# Learning what a DUF7907 surface asks of a small helical binder

The target is a DUF7907 domain-containing protein, and the binder is a 63-residue minibinder built from helices. The structures and outcomes here are all computed, not measured: each reported effect rests on an interface score from a structure prediction model, so whether any design really binds is unknown.

Target sequence: MRFTVFVTAALAAFTMSVEAVRNLQKFKVQTKVIEGNRKFDGLWASLYHTGAGTADVYFHNNRTAAFSAFLNHTQFQWVYTGVSQIPYALNLQYQTYAAWGPLEVSPGYGSDYYGKGFVFKNGNQIVDKFEEWTGWLVCDWWHQVPQLFWTQIGAKVKVIPSCAKVQLIART

Starting binder sequence: GLTKKQEKMLEEIFKAVPKLRNPELAQMFFQLMAAEDEELDEAIKKMKEAIEKAEKEAAEANQ

The predicted pose of the binder on its target:
């Protein structure tokens, strides 16, 4: 690497500069319910630290407080407050024989397969091109706070009243 | 779809599982949600038994 003067550059590695991060197109993430409890419609995403440098994605009603996210190539990354300038990447966690599973947001680079493949579809929907991913689910989880999950290929998703299948919409 | 009884039972399980902070129970719940329609009632019964066992073991460990 590389870069001169005021030209920003993105590195595909851990060591992406603060200037490169600042110049990626940032957005806030909003839910749009497609099936299930409508209380999950129009909510905004933030990160909640879960220890050991990792986080979950949680939703709430306050757009101003929502965390900024961006797609770095095909990684779904977040600006997360703290002393570190390294962005946080979303990784899906596969659950054997399950209809849906949790995810983890952690510092650094998205892992192959489960931390890559995130793209925009139909303008501003955030989807994963990895064939095991079939959708997003939001459920009341820890302390009745809405949390993001993903739905897995191979099983029919049961949508109970504490959950909704959603699209994730990038809002600028 | 789910009957009202199945839906209520799954909701009760769903609210109980995160409180136990037990990764194996969480994984079992994700698998319960994939159960075939004809197997769902038995899967719910097994999941409730697993929760009860975990609660008993947690209580005994804290004595």
């Amino acid at each position: 690497m590389r870069f001169t003067v005021f030209v920003t550059a993105a590195l595909a590695a851990f060591t992406m500069s603060v200037e490169a991060v600042r110049n990626l197109q940032k957005f806030k993430v909003q839910t749009k319910v497609i099936e299930g409890n409508r209380k999950f419609d129009g909510l905004w995403a933030s990160l909640y630290h879960t220890g050991a440098g990792t986080a979950d994605v949680y939703f709430h009603n306050n757009r101003t407080a929502a965390f900024s996210a961006f797609l770095n190539h095909t990684q779904f990354q977040w600006v997360y407050t703290g002393v570190s300038q390294i962005p946080y990447a979303l990784n899906l966690q596969y659950q054997t024989y399950a209809a849906w599973g949790p995810l983890e947001v952690s510092p650094g680079y998205g892992s192959d397969y489960y931390g890559k493949g995130f793209v925009f579809k139909n303008g501003n929907q955030i989807v994963d091109k990895f064939e095991e991913w079939t959708g997003w689910l939001v459920c009341d989880w820890w302390h009745q706070v809405p949390q993001l999950f993903w739905t897995q290929i191979g099983a029919k998703v049961k949508v109970i009243p504490s959950c909704a299948k959603v699209q994730l919409i990038a809002r600028t | 779809g789910l009957t009202k009884k199945q839906e209520k039972m799954l909701e009760e399980i769903f609210k109980a599982v995160p409180k136990l902070r037990n990764p194996e129970l969480a994984q079992m719940f994700f698998q319960l949600m994939a159960a075939e329609d004809e197997e769902l009632d038995e899967a719910i019964k097994k999941m409730k038994e697993a929760i009860e066992k975990a609660e008993k073991e947690a209580a005994e460990a804290n004595q």

The target site combines strands and loops. The strands supply Cys139, Asp140, Trp141, Trp142, Gln144 and Cys163. One loop runs from Gln95 to Pro102 and includes Trp100; others bring in Lys158, Ile160, Pro161 and Ser162. The surface is thus rich in tryptophan, with polar groups and a lysine at its edges. Every target residue named here is numbered 95 or higher, and every binder residue 63 or lower.

In the starting design, helix 1 of the binder lays Leu10, Glu11 and Phe14 along Ile160 to Ser162 and the strands. Helix 2 places Phe29, Phe30, Gln31, Met33 and Ala34 near the Trp100 loop. Leu2 and Leu40 touch Lys158.

Each trial applies its swaps to the reference, meaning the best design so far. Swaps that score above it are carried forward; the others are dropped.

Trial 1. The swaps are R21F/F30W/L40Q, and predicted binding is far weaker, so the reference stays. Before the change, the binder's Arg21 packs on Trp142, Phe30 sits among Gln95, Trp100, Pro102, Trp141 and Phe149, and Leu40 rests on Lys158. Afterwards the model finds no placement it trusts, leaving no new contacts to read. One possible cost is L40Q, which puts a polar side chain where a nonpolar one packed.

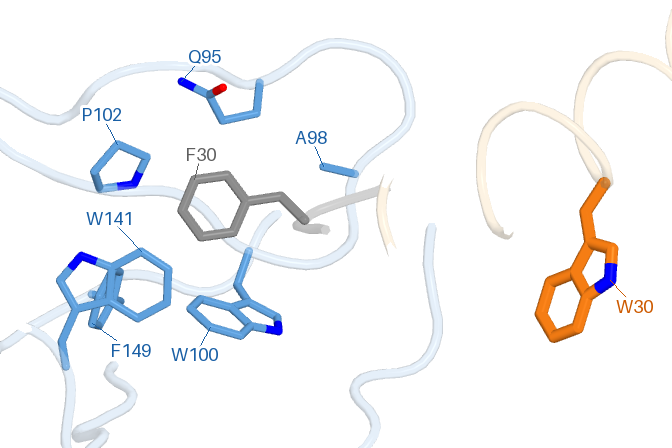
F30W laid onto the reference's pose near the target's Gln95, Trp100, Pro102 and Trp141, with the old side chain gray, the new one orange and the target blue. Only one of the repeated predictions is pictured each time, with dashes for its possible hydrogen bonds; the text goes by what most predictions agree on, which may be fewer bonds.

Trial 2. E11R/Q27E/L32H together score far below the reference, which is kept. The binder's Glu11, on helix 1, packs on Ile160, Pro161 and Ser162, and its side chain hydrogen-bonds to both the backbone and the side chain of Ser162. Gln27 and Leu32, on helix 2, make only marginal contact with Gln95 and Lys158. The variant has no reliable predicted pose. Reversing the charge at position 11 probably disrupts the Ser162 hydrogen bonds.

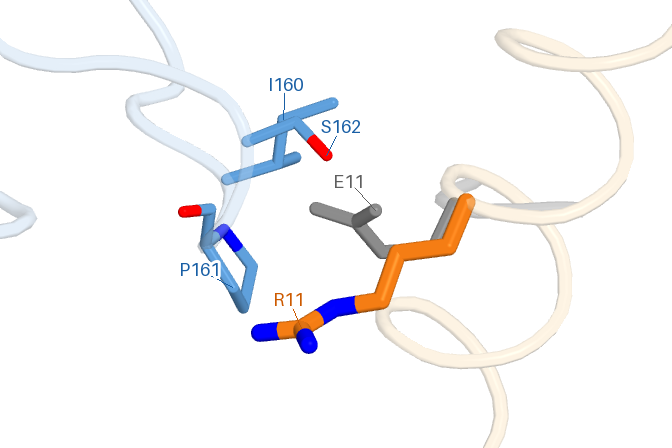
E11R laid onto the reference's pose, beside the target's Ile160, Pro161 and Ser162.

Trial 3. With F14V/P18N/L40D, the complex is predicted to be strongly destabilized, and the reference is unchanged. Phe14 of the binder, in the middle of helix 1, had touched Cys139, Asp140, Trp141, Ile160, Ser162 and Cys163, while Pro18 covered Trp141 and Trp142. The model no longer settles on an interface. Val is smaller than Phe and has no ring, so it likely fills this broad contact poorly, though the three swaps cannot be separated.

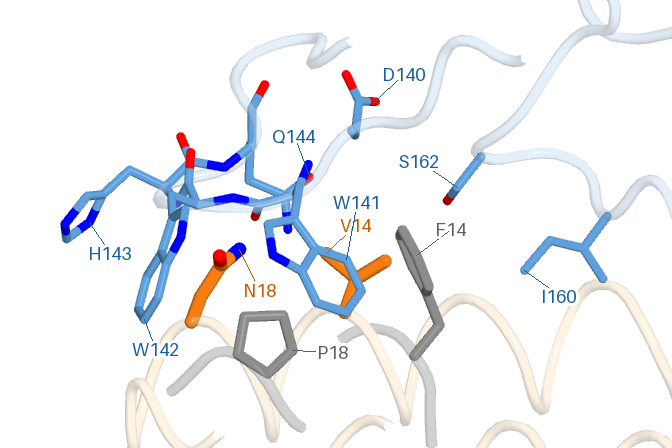
F14V and P18N laid onto the reference's pose, near the target's Asp140, Trp141, Trp142 and Ile160.

Trial 4. F14Y/F30W is inferior by the score, and neither swap is kept. This time the pose is confident. The binder's Tyr14 gains a side-chain hydrogen bond to the backbone of Asp140 but gives up Cys139 and Cys163. Trp30 picks up Ala98 and Gly101 while losing Pro102, Trp141 and Phe149, and Glu11 no longer packs on Ile160. The lost packing may outweigh the new hydrogen bond, but which swap costs more is not resolved.

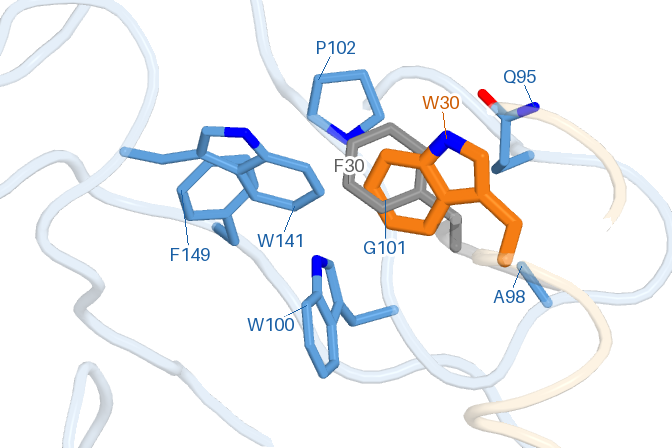
F30W among the target's Gln95, Ala98, Trp100, Gly101 and Trp141.

Trial 5. The combination E11H/F29M/F30R is predicted to impair binding severely, so the reference stands. Phe29, on helix 2 of the binder, lies against Trp100 and Trp141; Phe30 beside it reaches Trp100 and its neighbours, and Glu11 holds Ser162. No dependable interface is predicted after the swaps. F29M removes an aromatic ring that faced two tryptophans, which may be part of the cost.

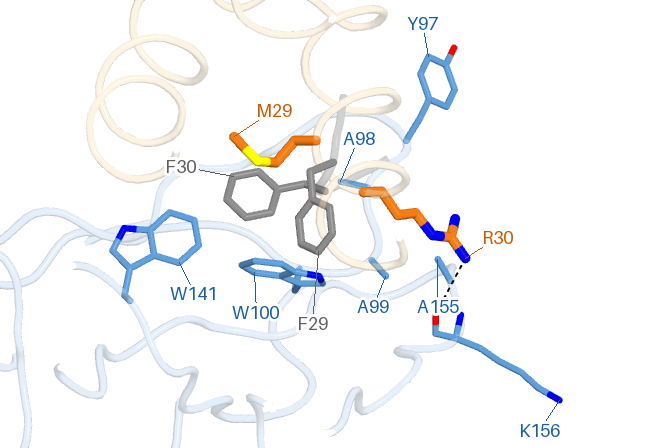
F29M and F30R near the target's Ala98, Ala99, Trp100 and Trp141.

Trial 6. R21F/F30L/L40Y gives far weaker predicted binding, and the reference carries on as before. The side chains replaced are the binder's Arg21 on Trp142, Phe30 in the Trp100 region and Leu40 on Lys158. The new ones have no trustworthy placement. The old contacts do not explain so large a drop, since Phe, Leu and Tyr can all pack against neighbours, and nothing here separates the three.

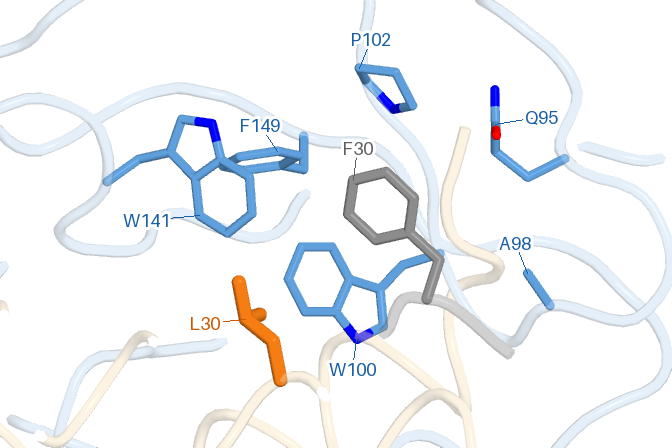
F30L laid onto the reference's pose, near the target's Gln95, Trp100, Pro102 and Trp141.

Trial 7. Swapping in E11T/F14K/L40D lands far below the reference, which remains in place. Two central helix 1 residues of the binder change at once: Glu11, hydrogen-bonded to Ser162, and Phe14, packed against Trp141 and Ile160. Leu40, at the edge by Lys158, changes too. The predicted interface is lost. A charged Lys in place of Phe14's ring is likely a poor match for the nonpolar side chains around it.

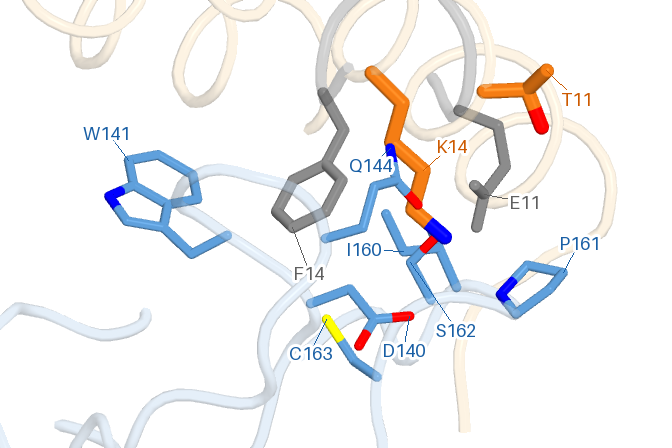
E11T and F14K laid onto the reference's pose, near the target's Trp141, Ile160, Pro161 and Ser162.

Trial 8. E11K/F14Y/F30E is far inferior by the score and is not carried forward. All three positions are well-connected in the reference: Glu11 to Ser162, Phe14 to the strands, and Phe30 to the Trp100 loop. The model offers no pose firm enough to show what replaces those contacts. As an inference, a positive charge at position 11 cannot stand in for the negative one that paired with Ser162.

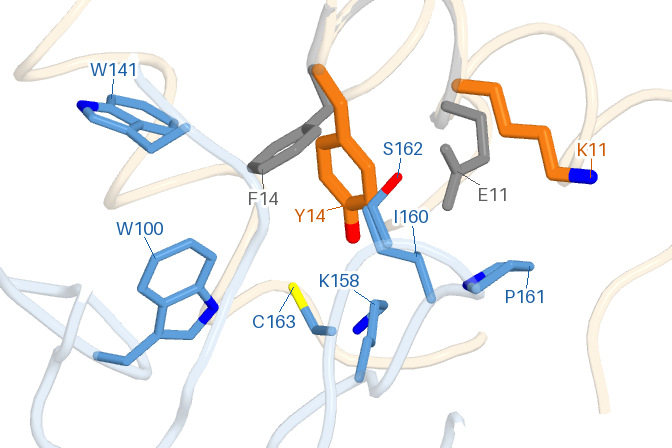
E11K and F14Y laid onto the reference's pose, near the target's Trp141, Ile160, Pro161 and Ser162.

Trial 9. F14M/L40E is predicted to destabilize the complex strongly, leaving the reference as it was. Met14 would have to replace Phe14 of the binder against Cys139, Trp141, Ile160 and Cys163, and Glu40 would replace Leu40 on Lys158. Neither has a confident position. Met is nonpolar like Phe but lacks the ring, so aromaticity may matter at position 14; L40E could equally be responsible.

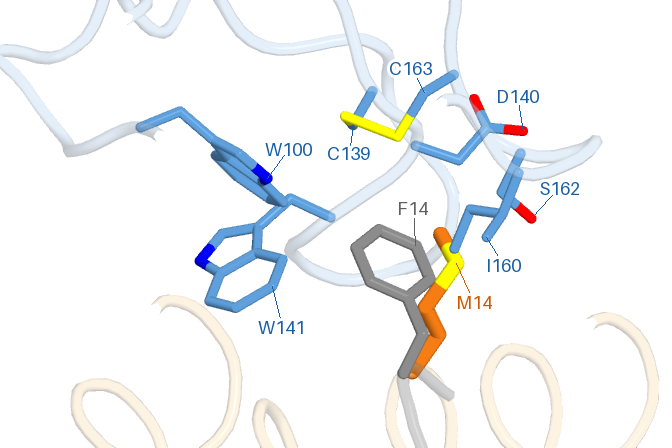
F14M laid onto the reference's pose, near the target's Cys139, Asp140, Trp141 and Ile160.

Trial 10. Predicted binding is far weaker with E11L/M33F/A34Y, and the swaps are dropped. On helix 2 of the binder, Met33 packs on Trp100 and Lys158 and its backbone hydrogen-bonds to Lys158, while the small Ala34 sits against Ala98 and Ala99. Glu11 again holds Ser162. The model cannot place the variant reliably. Tyr is much larger than Ala, so crowding at position 34 is a likely contributor.

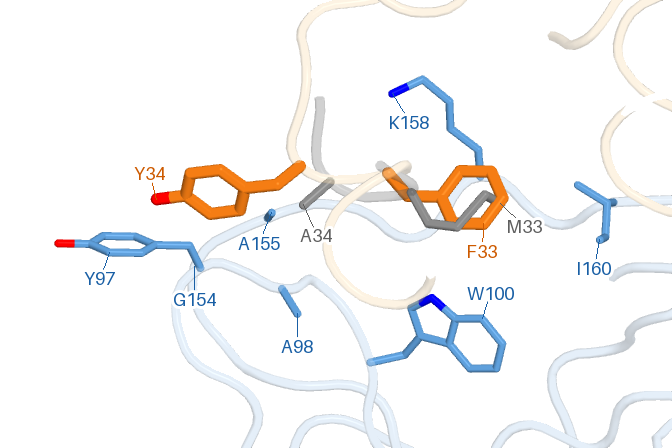
M33F and A34Y near the target's Tyr97, Ala98, Trp100 and Lys158.

Trial 11. F14Y/L32E scores far below the reference and is set aside. The binder's Phe14 is a major contact, whereas Leu32 only grazes Lys158. No confident interface remains. Since F14Y kept a confident pose in trial 4, L32E is the likelier source of the collapse, but the contacts do not show why: a negative charge near Lys158 might have been expected to help.

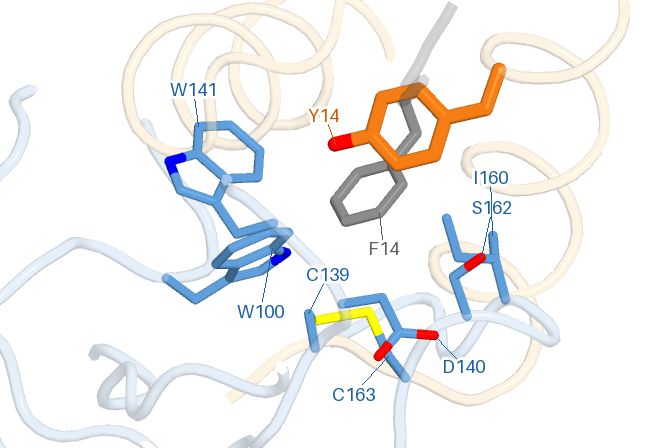
F14Y laid onto the reference's pose, near the target's Cys139, Asp140, Trp141 and Ile160.

Trial 12. The swaps V17Y/R21F/L32E are predicted to impair binding severely, and the reference does not move. Val17, on helix 1 of the binder, has slight contact with Trp141; Arg21, in the loop that follows, packs on Trp142; Leu32 is marginal. The complex again lacks a dependable pose. Tyr is much bulkier than Val and may not fit at position 17, though the other two swaps are just as open to blame.

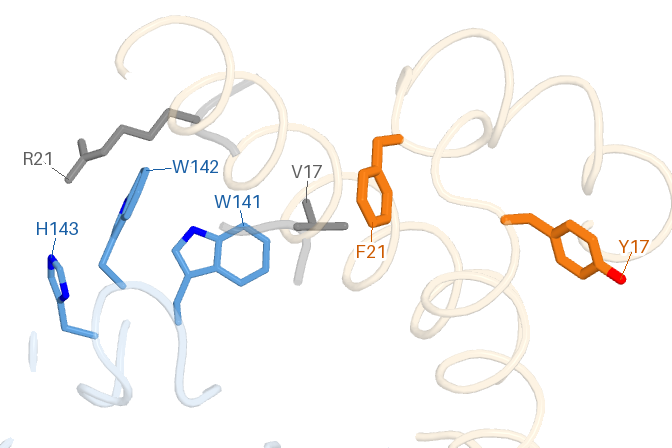
V17Y and R21F laid onto the reference's pose, near the target's Trp141, Trp142 and His143.

Trial 13. F14Y/K15R/Q27Y gives weaker predicted binding, so the reference is retained. The pose is confident and looks well-connected. The binder's Tyr14 keeps all its packing except Cys163 and hydrogen-bonds to the backbones of Asp140 and Trp141. Tyr27 now packs on Gln95 and Thr96, with a hydrogen bond to the Thr96 backbone. Arg15 stays marginal, and Gln31 loses Tyr97. These contacts do not explain the lower score.

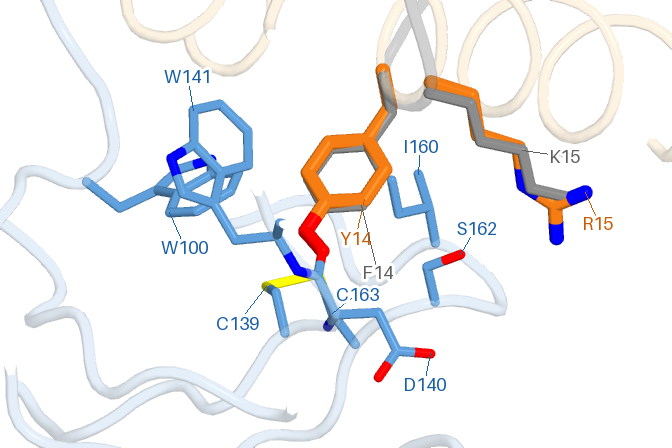
F14Y and K15R near the target's Cys139, Asp140, Trp141 and Ser162.

Trial 14. F14H/R21Q/F30R is superior by the score and becomes the new reference. The binder's His14 still packs on Cys139, Trp141, Ile160 and Ser162, and its side chain hydrogen-bonds to Ser162 and the Asp140 backbone. Gln21 stays on Trp142. Arg30 gives up Trp141 and Phe149 but hydrogen-bonds to Gln95 and keeps Trp100 and Pro102. Polar side chains able to pack and hydrogen-bond may suit this mixed surface; the individual contributions are unknown.

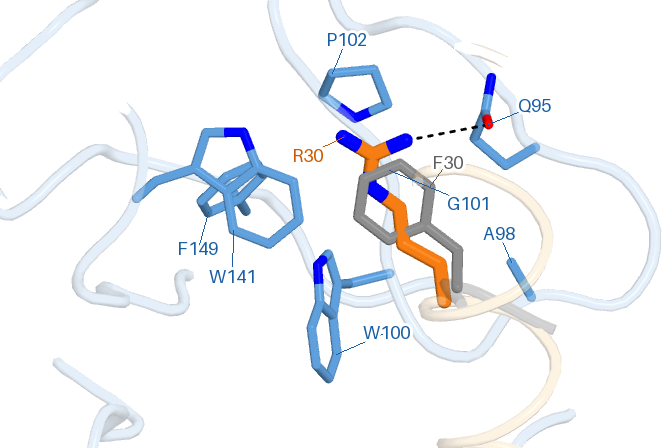
F30R among the target's Gln95, Trp100, Pro102 and Trp141.

Trial 15. On the new reference, L2K/A35R is predicted to destabilize the complex strongly, and neither swap is retained. The binder's Leu2 packs on Lys158, and the backbone of Ala35 hydrogen-bonds to the same residue. After the swaps there is no reliable interface. Both bring a positive charge close to a target lysine, so repulsion is a reasonable inference.

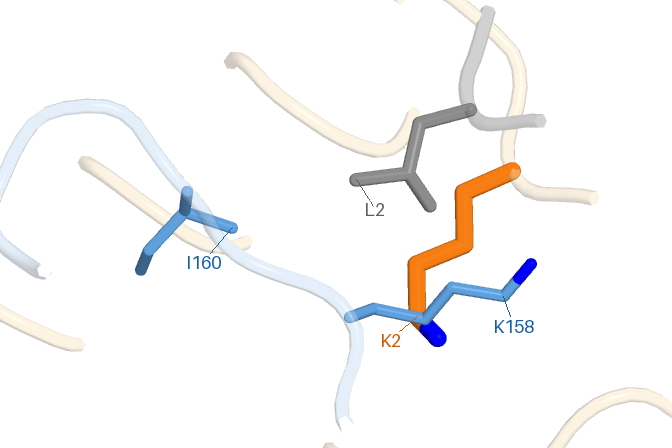
L2K near the target's Lys158 and Ile160.

Trial 16. E11V/Q21E/R30G scores below the reference, which is kept. The pose stays confident, so the losses are visible. The binder's Val11 still packs on Ile160 and Pro161 but loses Ser162 and both hydrogen bonds. Gly30 keeps only a backbone hydrogen bond with Ala99, while Glu21 still covers Trp142. The likely reason is the loss of polar side chains at positions 11 and 30, in unknown proportion.

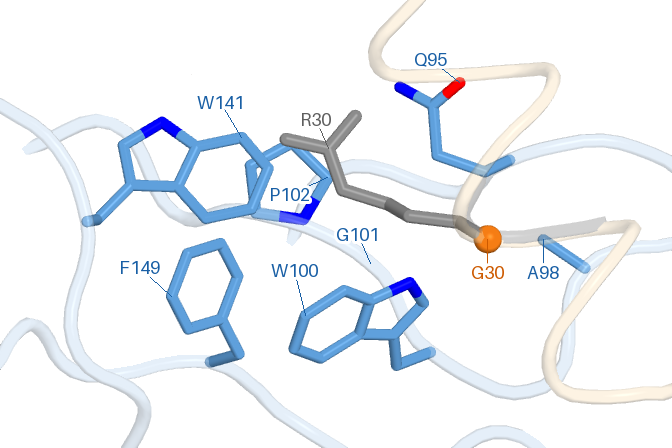
R30G near the target's Gln95, Trp100, Pro102 and Trp141.

Trial 17. E7V/Q27F is predicted to improve binding, and both swaps join the reference. Val7 of the binder keeps the contact with Pro161 that Glu7 made, and Phe27 packs on Gln95, which Gln27 hardly reached. Some contacts go: His14's hydrogen bond to Ser162, Ala26 on Trp141 and Gln31 on Tyr97. A nonpolar side chain may suit Pro161 better than a charged one, but the two swaps were not tested apart.

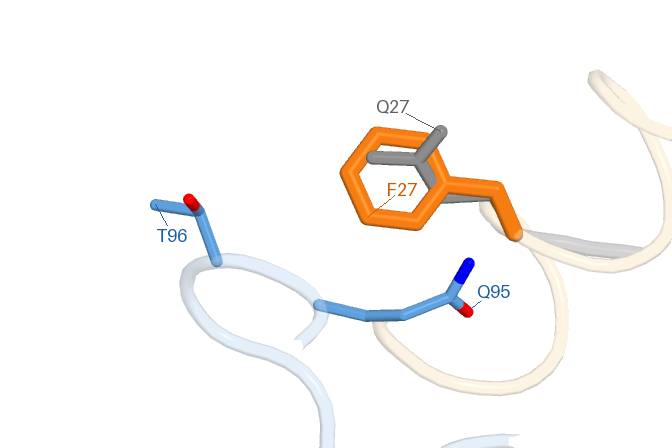
Q27F near the target's Gln95 and Thr96.

Trial 18. Predicted binding is far weaker with E11P/P18S/F29R, and the reference holds. Glu11 of the binder had its usual hydrogen bonds to Ser162, Pro18 packed on Trp141, and Phe29 lay on Trp100 and Trp141. None has a confident counterpart in the variant. Pro at position 11 has no polar side-chain group to replace Glu's, a likely part of the loss.

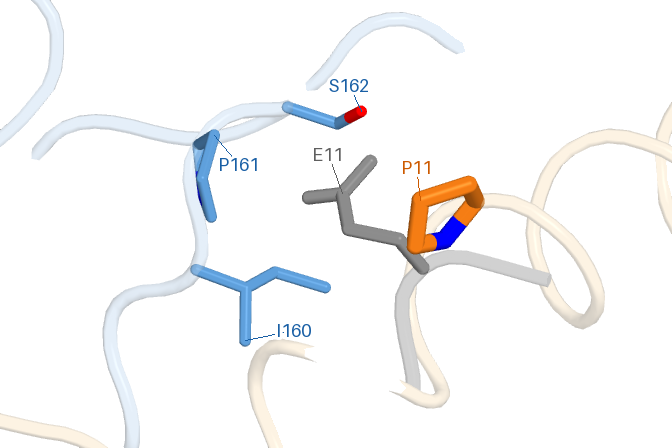
E11P laid onto the reference's pose, near the target's Ile160, Pro161 and Ser162.

The overall best is the design from trial 17, which carries E7V, F14H, R21Q, Q27F and F30R, with predicted binding far stronger than the starting design's: GLTKKQVKMLEEIHKAVPKLQNPELAFMFRQLMAAEDEELDEAIKKMKEAIEKAEKEAAEANQ

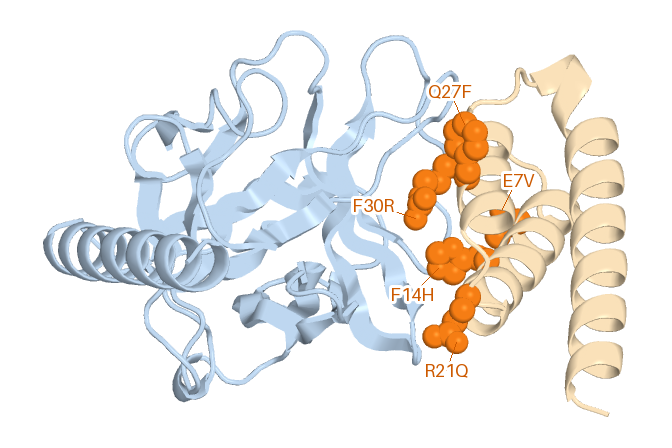
The whole final complex, with the target pale blue, the binder pale orange and the side chains that differ from the start shown as orange spheres.

What does this target want from a binder? The predictions favor a glutamate at position 11, facing Ser162: every replacement came in a losing set, whether positive, nonpolar or small and polar. Position 14, against Trp141 and Ile160, favors an aromatic ring with some polar character. His appears in the best design, Tyr gave mixed but always losing results, and Val, Lys and Met all came with a lost pose.

Around Trp100, the predictions favor keeping Phe29, since both Met and Arg there accompanied large losses. Position 30 favors Arg, which reaches Gln95 while packing on Trp100; Trp, Leu, Glu and Gly all sat in losing sets. Arg itself also appeared in one, so its company matters. Position 27 seems to accept Phe near Gln95, and position 7 accepts Val on Pro161, though these were tested only together. Gln at position 21 keeps the contact with Trp142, whereas Phe there failed each time, always with other swaps.

Near Lys158, the predictions favor leaving Leu2, Leu32, Ala35 and Leu40 alone and avoiding added positive charge. Bulk at Val17 or Ala34, and loss of Pro18, are also best avoided, with the caution that none of these swaps was tried by itself.